Stepwise changes to a minibinder against the histidine utilization repressor

The target is the histidine utilization repressor.

Target sequence: MVSIHQRIFEDIETRIMAGVWQPGHRIPFEHELVHEYQCSRMTVNKALSALAQRGMITRRRKVGSFVASRQIDRTVMDIQDISTEAELAGHDHSYRILRRKIERLDAATAARLGEPTGADILRLHCLHTVDGKPNALERRIIMLAMVPSARTESFALVPPGKWLLDMVPWSKARHVIRAVSADAATARLLETERGKACLTLIRQTWQSSRTVTYVEIIHPGDRFQFAGDFHPTERGIPDQPPRRSAS

Starting binder sequence: MTYEEIAKLAGLENEDPQVLAAVEAQFARFQQAMEQYPGDPEMTVRLMRMLGRQQVQKTLRQSGGDFEFAKKVARFHRAAIEEYQEEVRRQ

Computed backbone of the complex, before any changes:
Amino acid sequence: MVSIHQRIFEDIETRIMAGVWQPGHRIPFEHELVHEYQCSRMTVNKALSALAQRGMITRRRKVGSFVASRQIDRTVMDIQDISTEAELAGHDHSYRILRRKIERLDAATAARLGEPTGADILRLHCLHTVDGKPNALERRIIMLAMVPSARTESFALVPPGKWLLDMVPWSKARHVIRAVSADAATARLLETERGKACLTLIRQTWQSSRTVTYVEIIHPGDRFQFAGDFHPTERGIPDQPPRRSAS
Amino acid sequence: MTYEEIAKLAGLENEDPQVLAAVEAQFARFQQAMEQYPGDPEMTVRLMRMLGRQQVQKTLRQSGGDFEFAKKVARFHRAAIEEYQEEVRRQ
């Protein structure tokens, strides 16, 4: 039989791990937990302290406790990785690396990113499949000076986007969403027709003012949309981040 | 570490076959993770945590919201990470 404080700990831990409570979600107040679990405030505090010690929640004076989140600059819409979005929506996700090459950054791209020409990069092209259908074509570069471990990373266990977001330090990202028409190569890979209207996510990610990664992800417009719910209760932080979804 | 050691630490030795199948699959993934970054325990723990979250999410979805099942998987995951960290500390 599990003690009450262990039960509180495991209930909260599991909600966090399962994604039921997202980073930044408010943990019920101590008095609410006391009522729910029919226990003392000391018992609740013991469980919350254990969660905080493991870095799963953070406590803010006079405001409450929250699911721990990365320290990031939230200047643009927080869009989750395609694999994470598919799994949360109950869809099967798979991916295939189409191209992987270490090369030197060309002058035009260097200027666009504000990075040195000739920097070592890892170039990746990846096809994402959701429920057996092509869903996204990813074209990515990773700055190897900032992410040396990417040089030997196979991405066998975790796709590049999720790996970079969850495994590598970063502090800021910028998203641009743009409509484009599919060229012949894109249409073939995505199993759609040439000229098809597509949504493209362009993301640059930084750590301490240096680029970590740059990616362009193109989705067929009839199989994908960006959606999110916002409430007027936050300091510019939505209750739930916008999601990519298959239709 | 071994699967049997972690299952014992998590109190799952005599569980339903569905629970045992899920945590055995998770342990196989942890073994792969522990080999992915030789000499880098911080990256290994980050990967194990990511894989653990994926398994808990999958369990909750595939079981139709069986939260108690998901808690058992989370407990196994925590025991595995803690044992890995203890083994690293002893080196």

All structures here are computer models, and every effect on binding is an estimate that no experiment has checked.

Step 1 makes the change M50R, which is predicted to leave binding about the same. In binder helix 3, Met50 lies against target Val158, Lys162, Asp166 and Met167. Arginine forms a salt bridge with Asp166 but loses Met167 and brings its positive charge near Lys162, so gain and cost may cancel. The starting design remains the parent sequence.

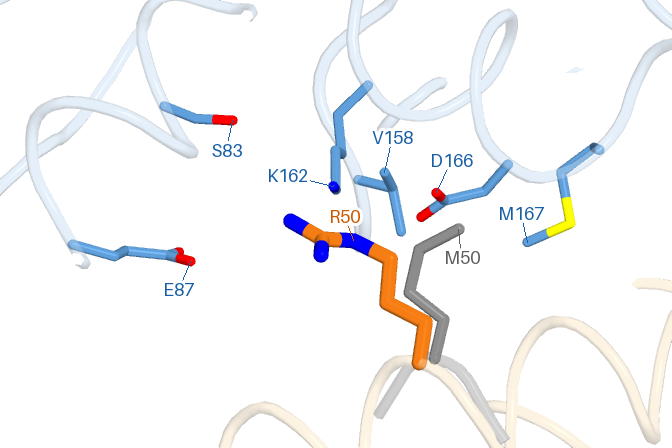
M50R, with the old side chain in gray, the new one in orange, and target residues including Val158, Lys162 and Asp166 in blue. Each close-up shows one of several predicted models, with close polar atoms joined by dashes; some don't hold up in repeat predictions, and the text doesn't count them.

Step 2 combines L47I, R61T and H77Y, and binding is predicted to weaken. Binder residue 47 moves from target Met167 to Leu157 and Val158, while residue 61 trades target Gly90 for Leu88 and the Glu87 backbone. Residue 77 keeps its contact with target Met17. Binder Gln36 and Tyr37 lose hydrogen bonds, which may contribute, but no single change can be blamed. None is kept.

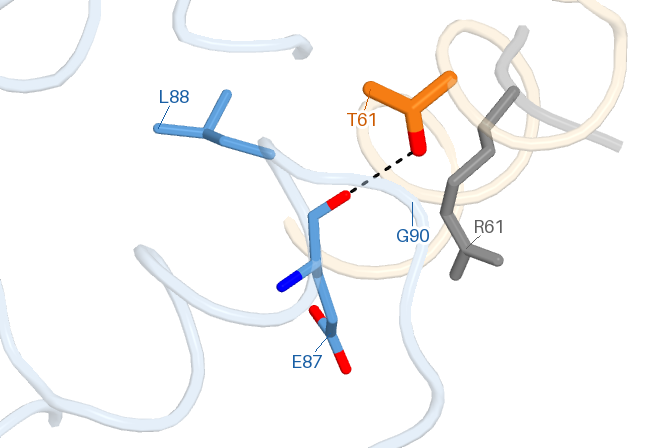
R61T beside target Glu87, Leu88 and Gly90.

Step 3, R46A, is predicted to strengthen binding. Binder Arg46 touches target Met167 and hydrogen-bonds to its backbone, whereas alanine rests on target Pro169 in a shifted pose. Binder Tyr37 gives up its hydrogen bond to target Glu153 and reaches Met146 and Pro148, and binder Asp40 pairs with target Arg210. Removing the long side chain plausibly lets helix 3 settle against the Pro169 loop. R46A enters the parent sequence.

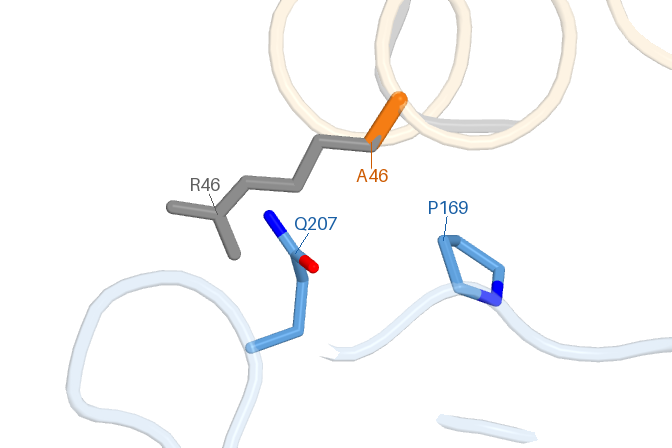
R46A near target Pro169 and Gln207, with the old binder superimposed on the new pose.

Step 4 pairs Q32E with L60Y, with no appreciable effect predicted on binding. Binder residue 32 has no stable contact in either form. Leu60 of the binder touches target Ala18, and the larger tyrosine also reaches Val20, but binder Ala74 slips from target Met17. The parent sequence stays as it is.

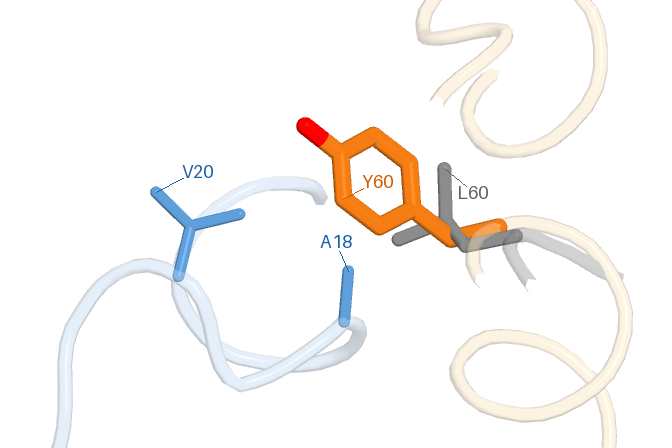
L60Y beside target Ala18 and Val20.

Step 5 introduces A46F, Q54Y and F67R, which together are predicted to weaken binding greatly. In the parent sequence, Ala46 sits on target Pro169, Gln54 bonds to the target Asp166 backbone, and Phe67 covers target Asp11, Thr14 and Arg15. The variant cannot be placed reliably, so its contacts are unknown. Crowding at position 46 and losing the ring at 67 are both possible causes. All three are dropped.

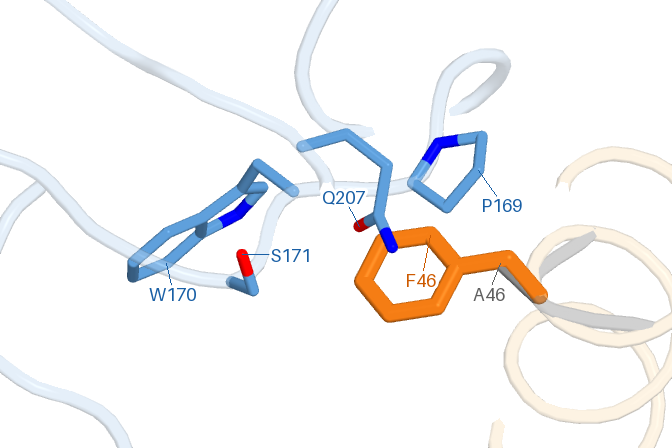
A46F superimposed on the earlier pose, near target Pro169, Trp170 and Gln207.

Step 6 is E82D, and predicted binding holds steady. Both acids at this site in binder helix 4 form a salt bridge with target Arg54, suggesting that either length will serve. The change is not adopted here.

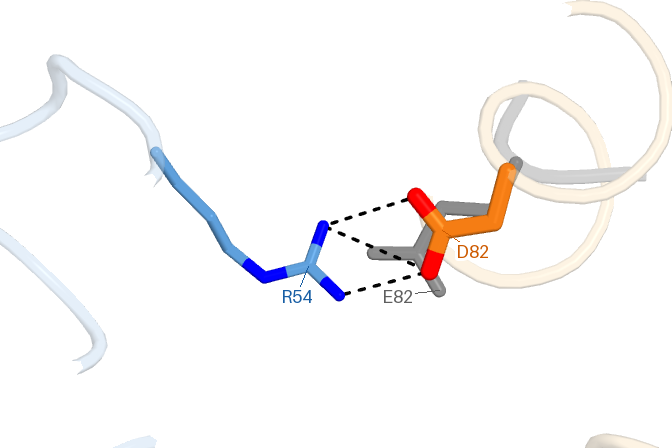
E82D opposite target Arg54.

Step 7 brings together M50R, L60Y and E82D, a set predicted to strengthen binding. With Ala46 present, binder Met50 lies on target Met167, Val168 and Pro169. Arginine instead touches target Leu165 and hydrogen-bonds to the backbones of Leu165 and Val168, a different setting from step 1 that may suit its hydrogen-bond donors better. Binder Tyr60 adds target Val20, and binder Asp82 retains the salt bridge. The gain cannot be assigned to one change, and all three join the parent sequence.

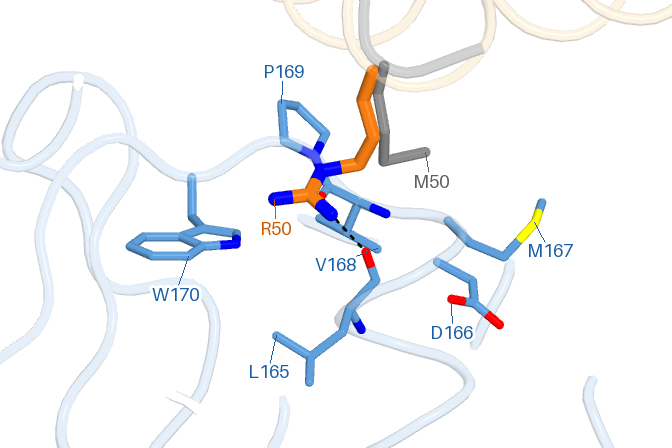
M50R along the target segment from Leu165 to Trp170.

Step 8, K71Y with R75Q, is predicted to weaken binding sharply. In the parent sequence, Lys71 pairs with target Asp11 and touches Glu10 and Thr14, while Arg75 pairs with target Glu10. No dependable model of the variant complex emerges, but this acidic target helix probably needs positive partners. Both changes are discarded.

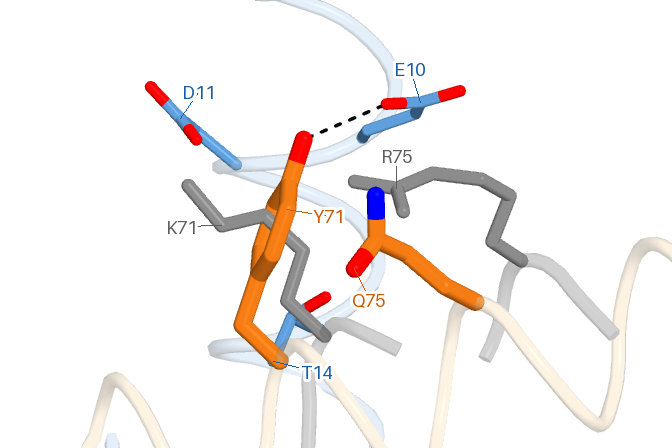
K71Y and R75Q with target Glu10, Asp11 and Thr14.

Step 9 makes D82Q alone, and binding is predicted to weaken greatly. The binder's salt bridge to target Arg54 gives way to a glancing contact, and binder Gln57 loses its hydrogen bond to the target Met17 backbone. New contacts around target Met167 evidently do not compensate. Since glutamate is tolerated and is about the size of glutamine, the negative charge appears to be what matters. Asp82 stays.

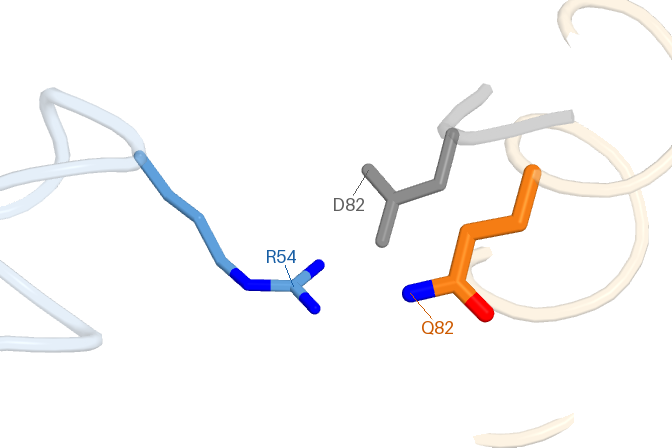
D82Q opposite target Arg54.

Step 10 applies R50E, R75P and R78I, which are predicted to weaken binding severely. They remove the backbone hydrogen bonds made by binder Arg50, the bridge from Arg75 to target Glu10, and those from Arg78 to target Glu10 and Glu13. The variant's placement is too uncertain to show new contacts. Lost charge pairing is a likely cause, and proline may also distort helix 4. The parent sequence is retained.

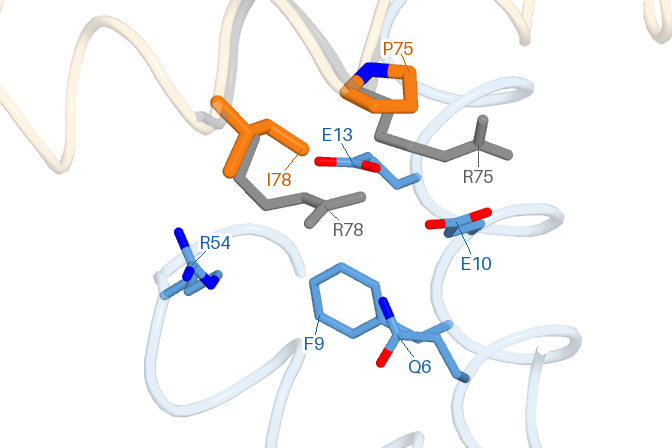
R78I and R75P superimposed on the earlier pose, near target Phe9, Glu10, Glu13 and Arg54.

Step 11 consists of Y37K, Q57R and D82E and is predicted to weaken binding. Binder Tyr37 engages target Met146 and Pro148, whereas lysine only grazes Gln207. Binder residue 57 leaves target Ala18 and the Met17 backbone for Leu88. The pose shifts, separating binder Ala46 from target Pro169. Residue 82 keeps its salt bridge, so the other two changes are the likelier causes. None is carried forward.

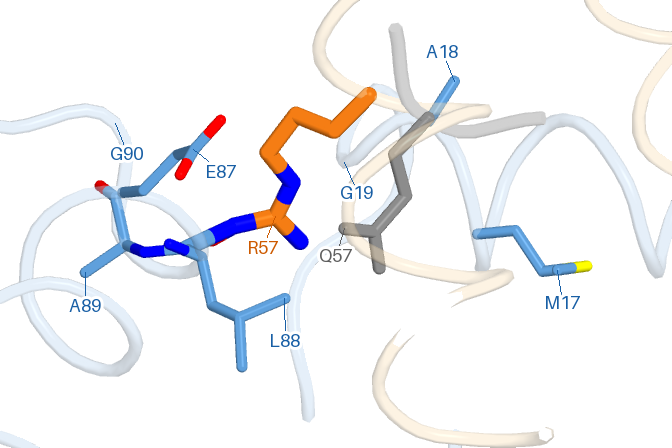
Q57R with target Met17, Ala18, Glu87 and Leu88.

Step 12 tries M43K and R50M, and binding is predicted to weaken substantially. Binder Met43 lies against target Met146, Pro169 and Gln207, while lysine hydrogen-bonds to Ser149. Binder residue 50 loses its bonds to the target backbone and returns to its starting contacts. The binder shifts, taking Ala46 and Leu47 off target Pro169 and apparently undoing the fit gained in step 3. Neither change is kept.

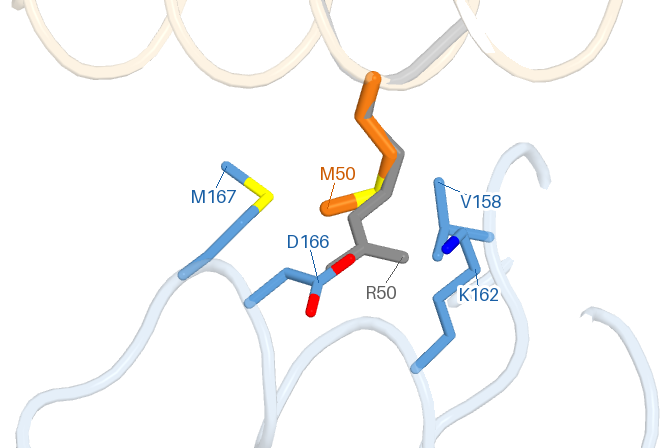
R50M near target Val158, Lys162, Asp166 and Met167, with the old binder superimposed on the new pose.

Step 13, R50L with F67N, is predicted to weaken binding greatly. Binder Leu50 contacts target Met167, Val168 and Pro169, but its side chain cannot donate hydrogen bonds as arginine does. Where binder Phe67 spans target Asp11, Thr14 and Arg15, the small, polar asparagine merely brushes Thr14. Either loss could be responsible, and the parent sequence stands.

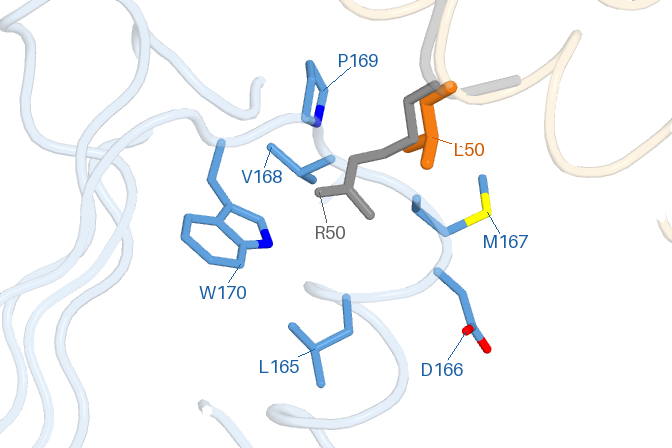
R50L along target Leu165 to Trp170.

Step 14 combines L47Y, R50Q and H77Q, leaving predicted binding essentially level. Binder Tyr47 touches target Pro169 more lightly than leucine does, and binder Gln77 preserves the contact with target Met17. Binder Gln50 hydrogen-bonds to target Arg70 and the backbones of Leu165 and Asp166, suggesting that a neutral donor can stand in for arginine. The set is not adopted.

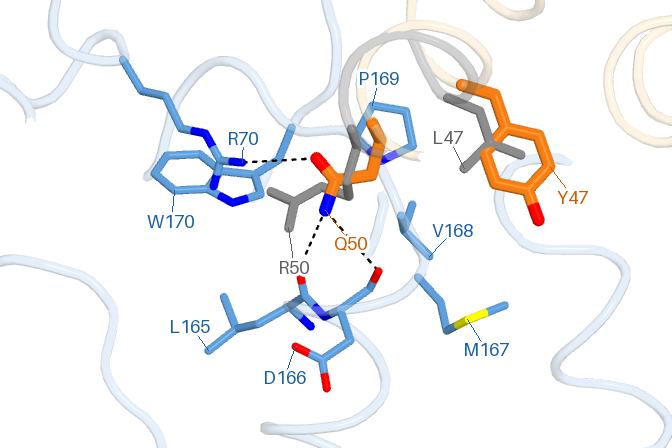
R50Q and L47Y with target Arg70 and Leu165 to Trp170.

Step 15, V56F, is predicted to make little difference to binding. Both binder side chains rest on target Met17 and Ala18, so the ring seems to fit without finding a new partner. Val56 remains in the parent sequence.

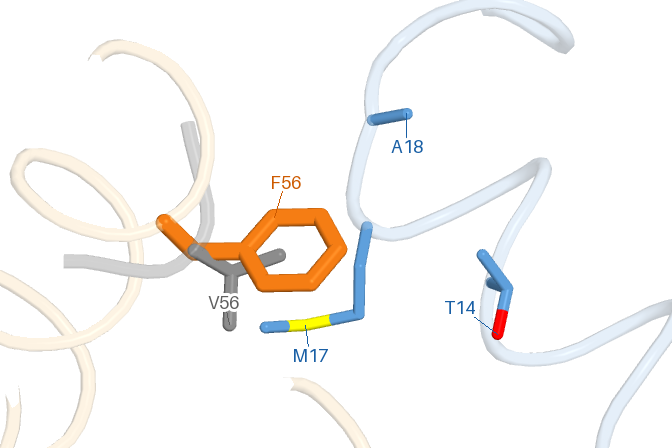
V56F beside target Thr14, Met17 and Ala18.

Step 16 makes Q54A and A74V, and binding is predicted to strengthen. Binder residue 54 gives up its hydrogen bond to the target Asp166 backbone and has no lasting contact afterward. Binder Ala74 scarcely reaches target Glu13, Thr14 and Met17, whereas valine sits against them. Filling that gap is the likelier source of the gain, although neither change is tested alone. Both are kept.

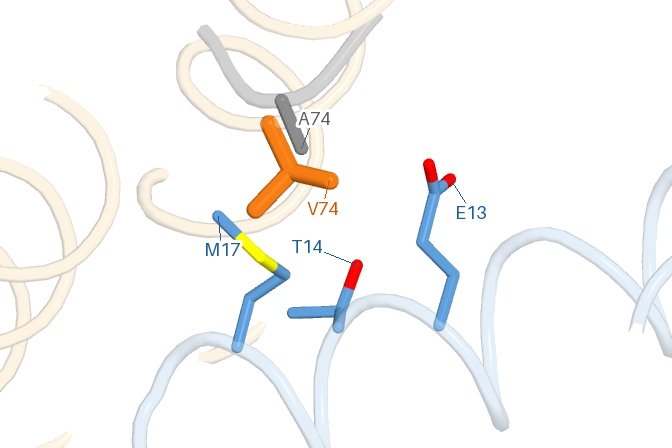
A74V with target Glu13, Thr14 and Met17.

Step 17 introduces R50M, R53I and Y60L, which are predicted to weaken binding. Binder residue 50 exchanges its hydrogen bonds for nonpolar contact with target Met167, Val168 and Pro169. Residue 53 moves from skimming target Ile16 and Met17 to touching Thr75, and residue 60 loses target Val20 and most of its contact with Ala18. Binder Gln57 also loses its bond to the target backbone. These effects cannot be separated, and the set is dropped.

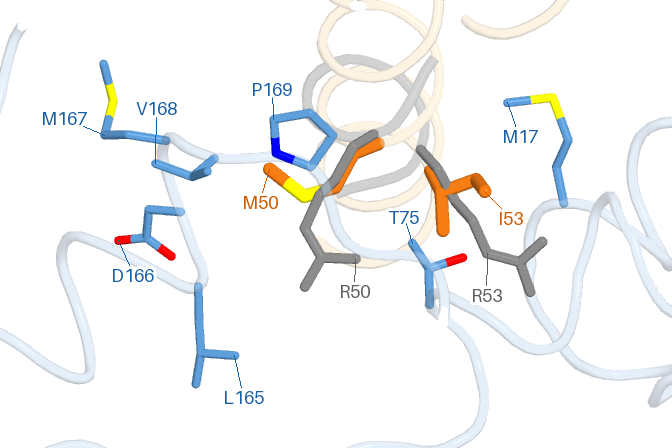
R50M and R53I with target Met17, Thr75 and Leu165 to Pro169.

The best design comes from step 16 and carries R46A, M50R, Q54A, L60Y, A74V and E82D. Its interface is modeled with confidence, and it is predicted to bind much more strongly than the starting design.

Final binder sequence: MTYEEIAKLAGLENEDPQVLAAVEAQFARFQQAMEQYPGDPEMTVALMRRLGRAQVQKTYRQSGGDFEFAKKVVRFHRAAIDEYQEEVRRQ

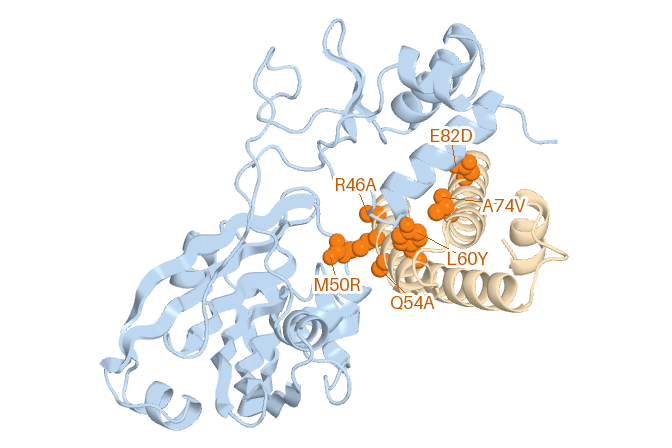
The whole final complex, with the target in pale blue, the binder in pale orange, and side chains that differ from the start as orange spheres.

The predictions favor matched charges along binder helix 4: Lys71, Arg75 and Arg78 facing target Glu10, Asp11 and Glu13, and an acid at position 82 facing target Arg54. They also favor close packing around target Thr14, Met17, Ala18 and Val20, supplied by the binder's aromatic Phe67 and Tyr60 and its compact Val74, with Gln57 bonding to the target backbone.

Along target Leu165 to Pro169, the favored binder has a small residue at 46 and a hydrogen-bond donor at 50, while its Tyr37 and Met43 hold nearby target Met146. Binder positions 47, 56 and 77 appear more tolerant. The clearest thing to avoid is neutralizing position 82. Combined changes also argue, less directly, against removing the positive charges of helix 4 or placing proline there, losing the ring at 67, adding bulk at 46, and putting positive charges at 37, 43 or 57.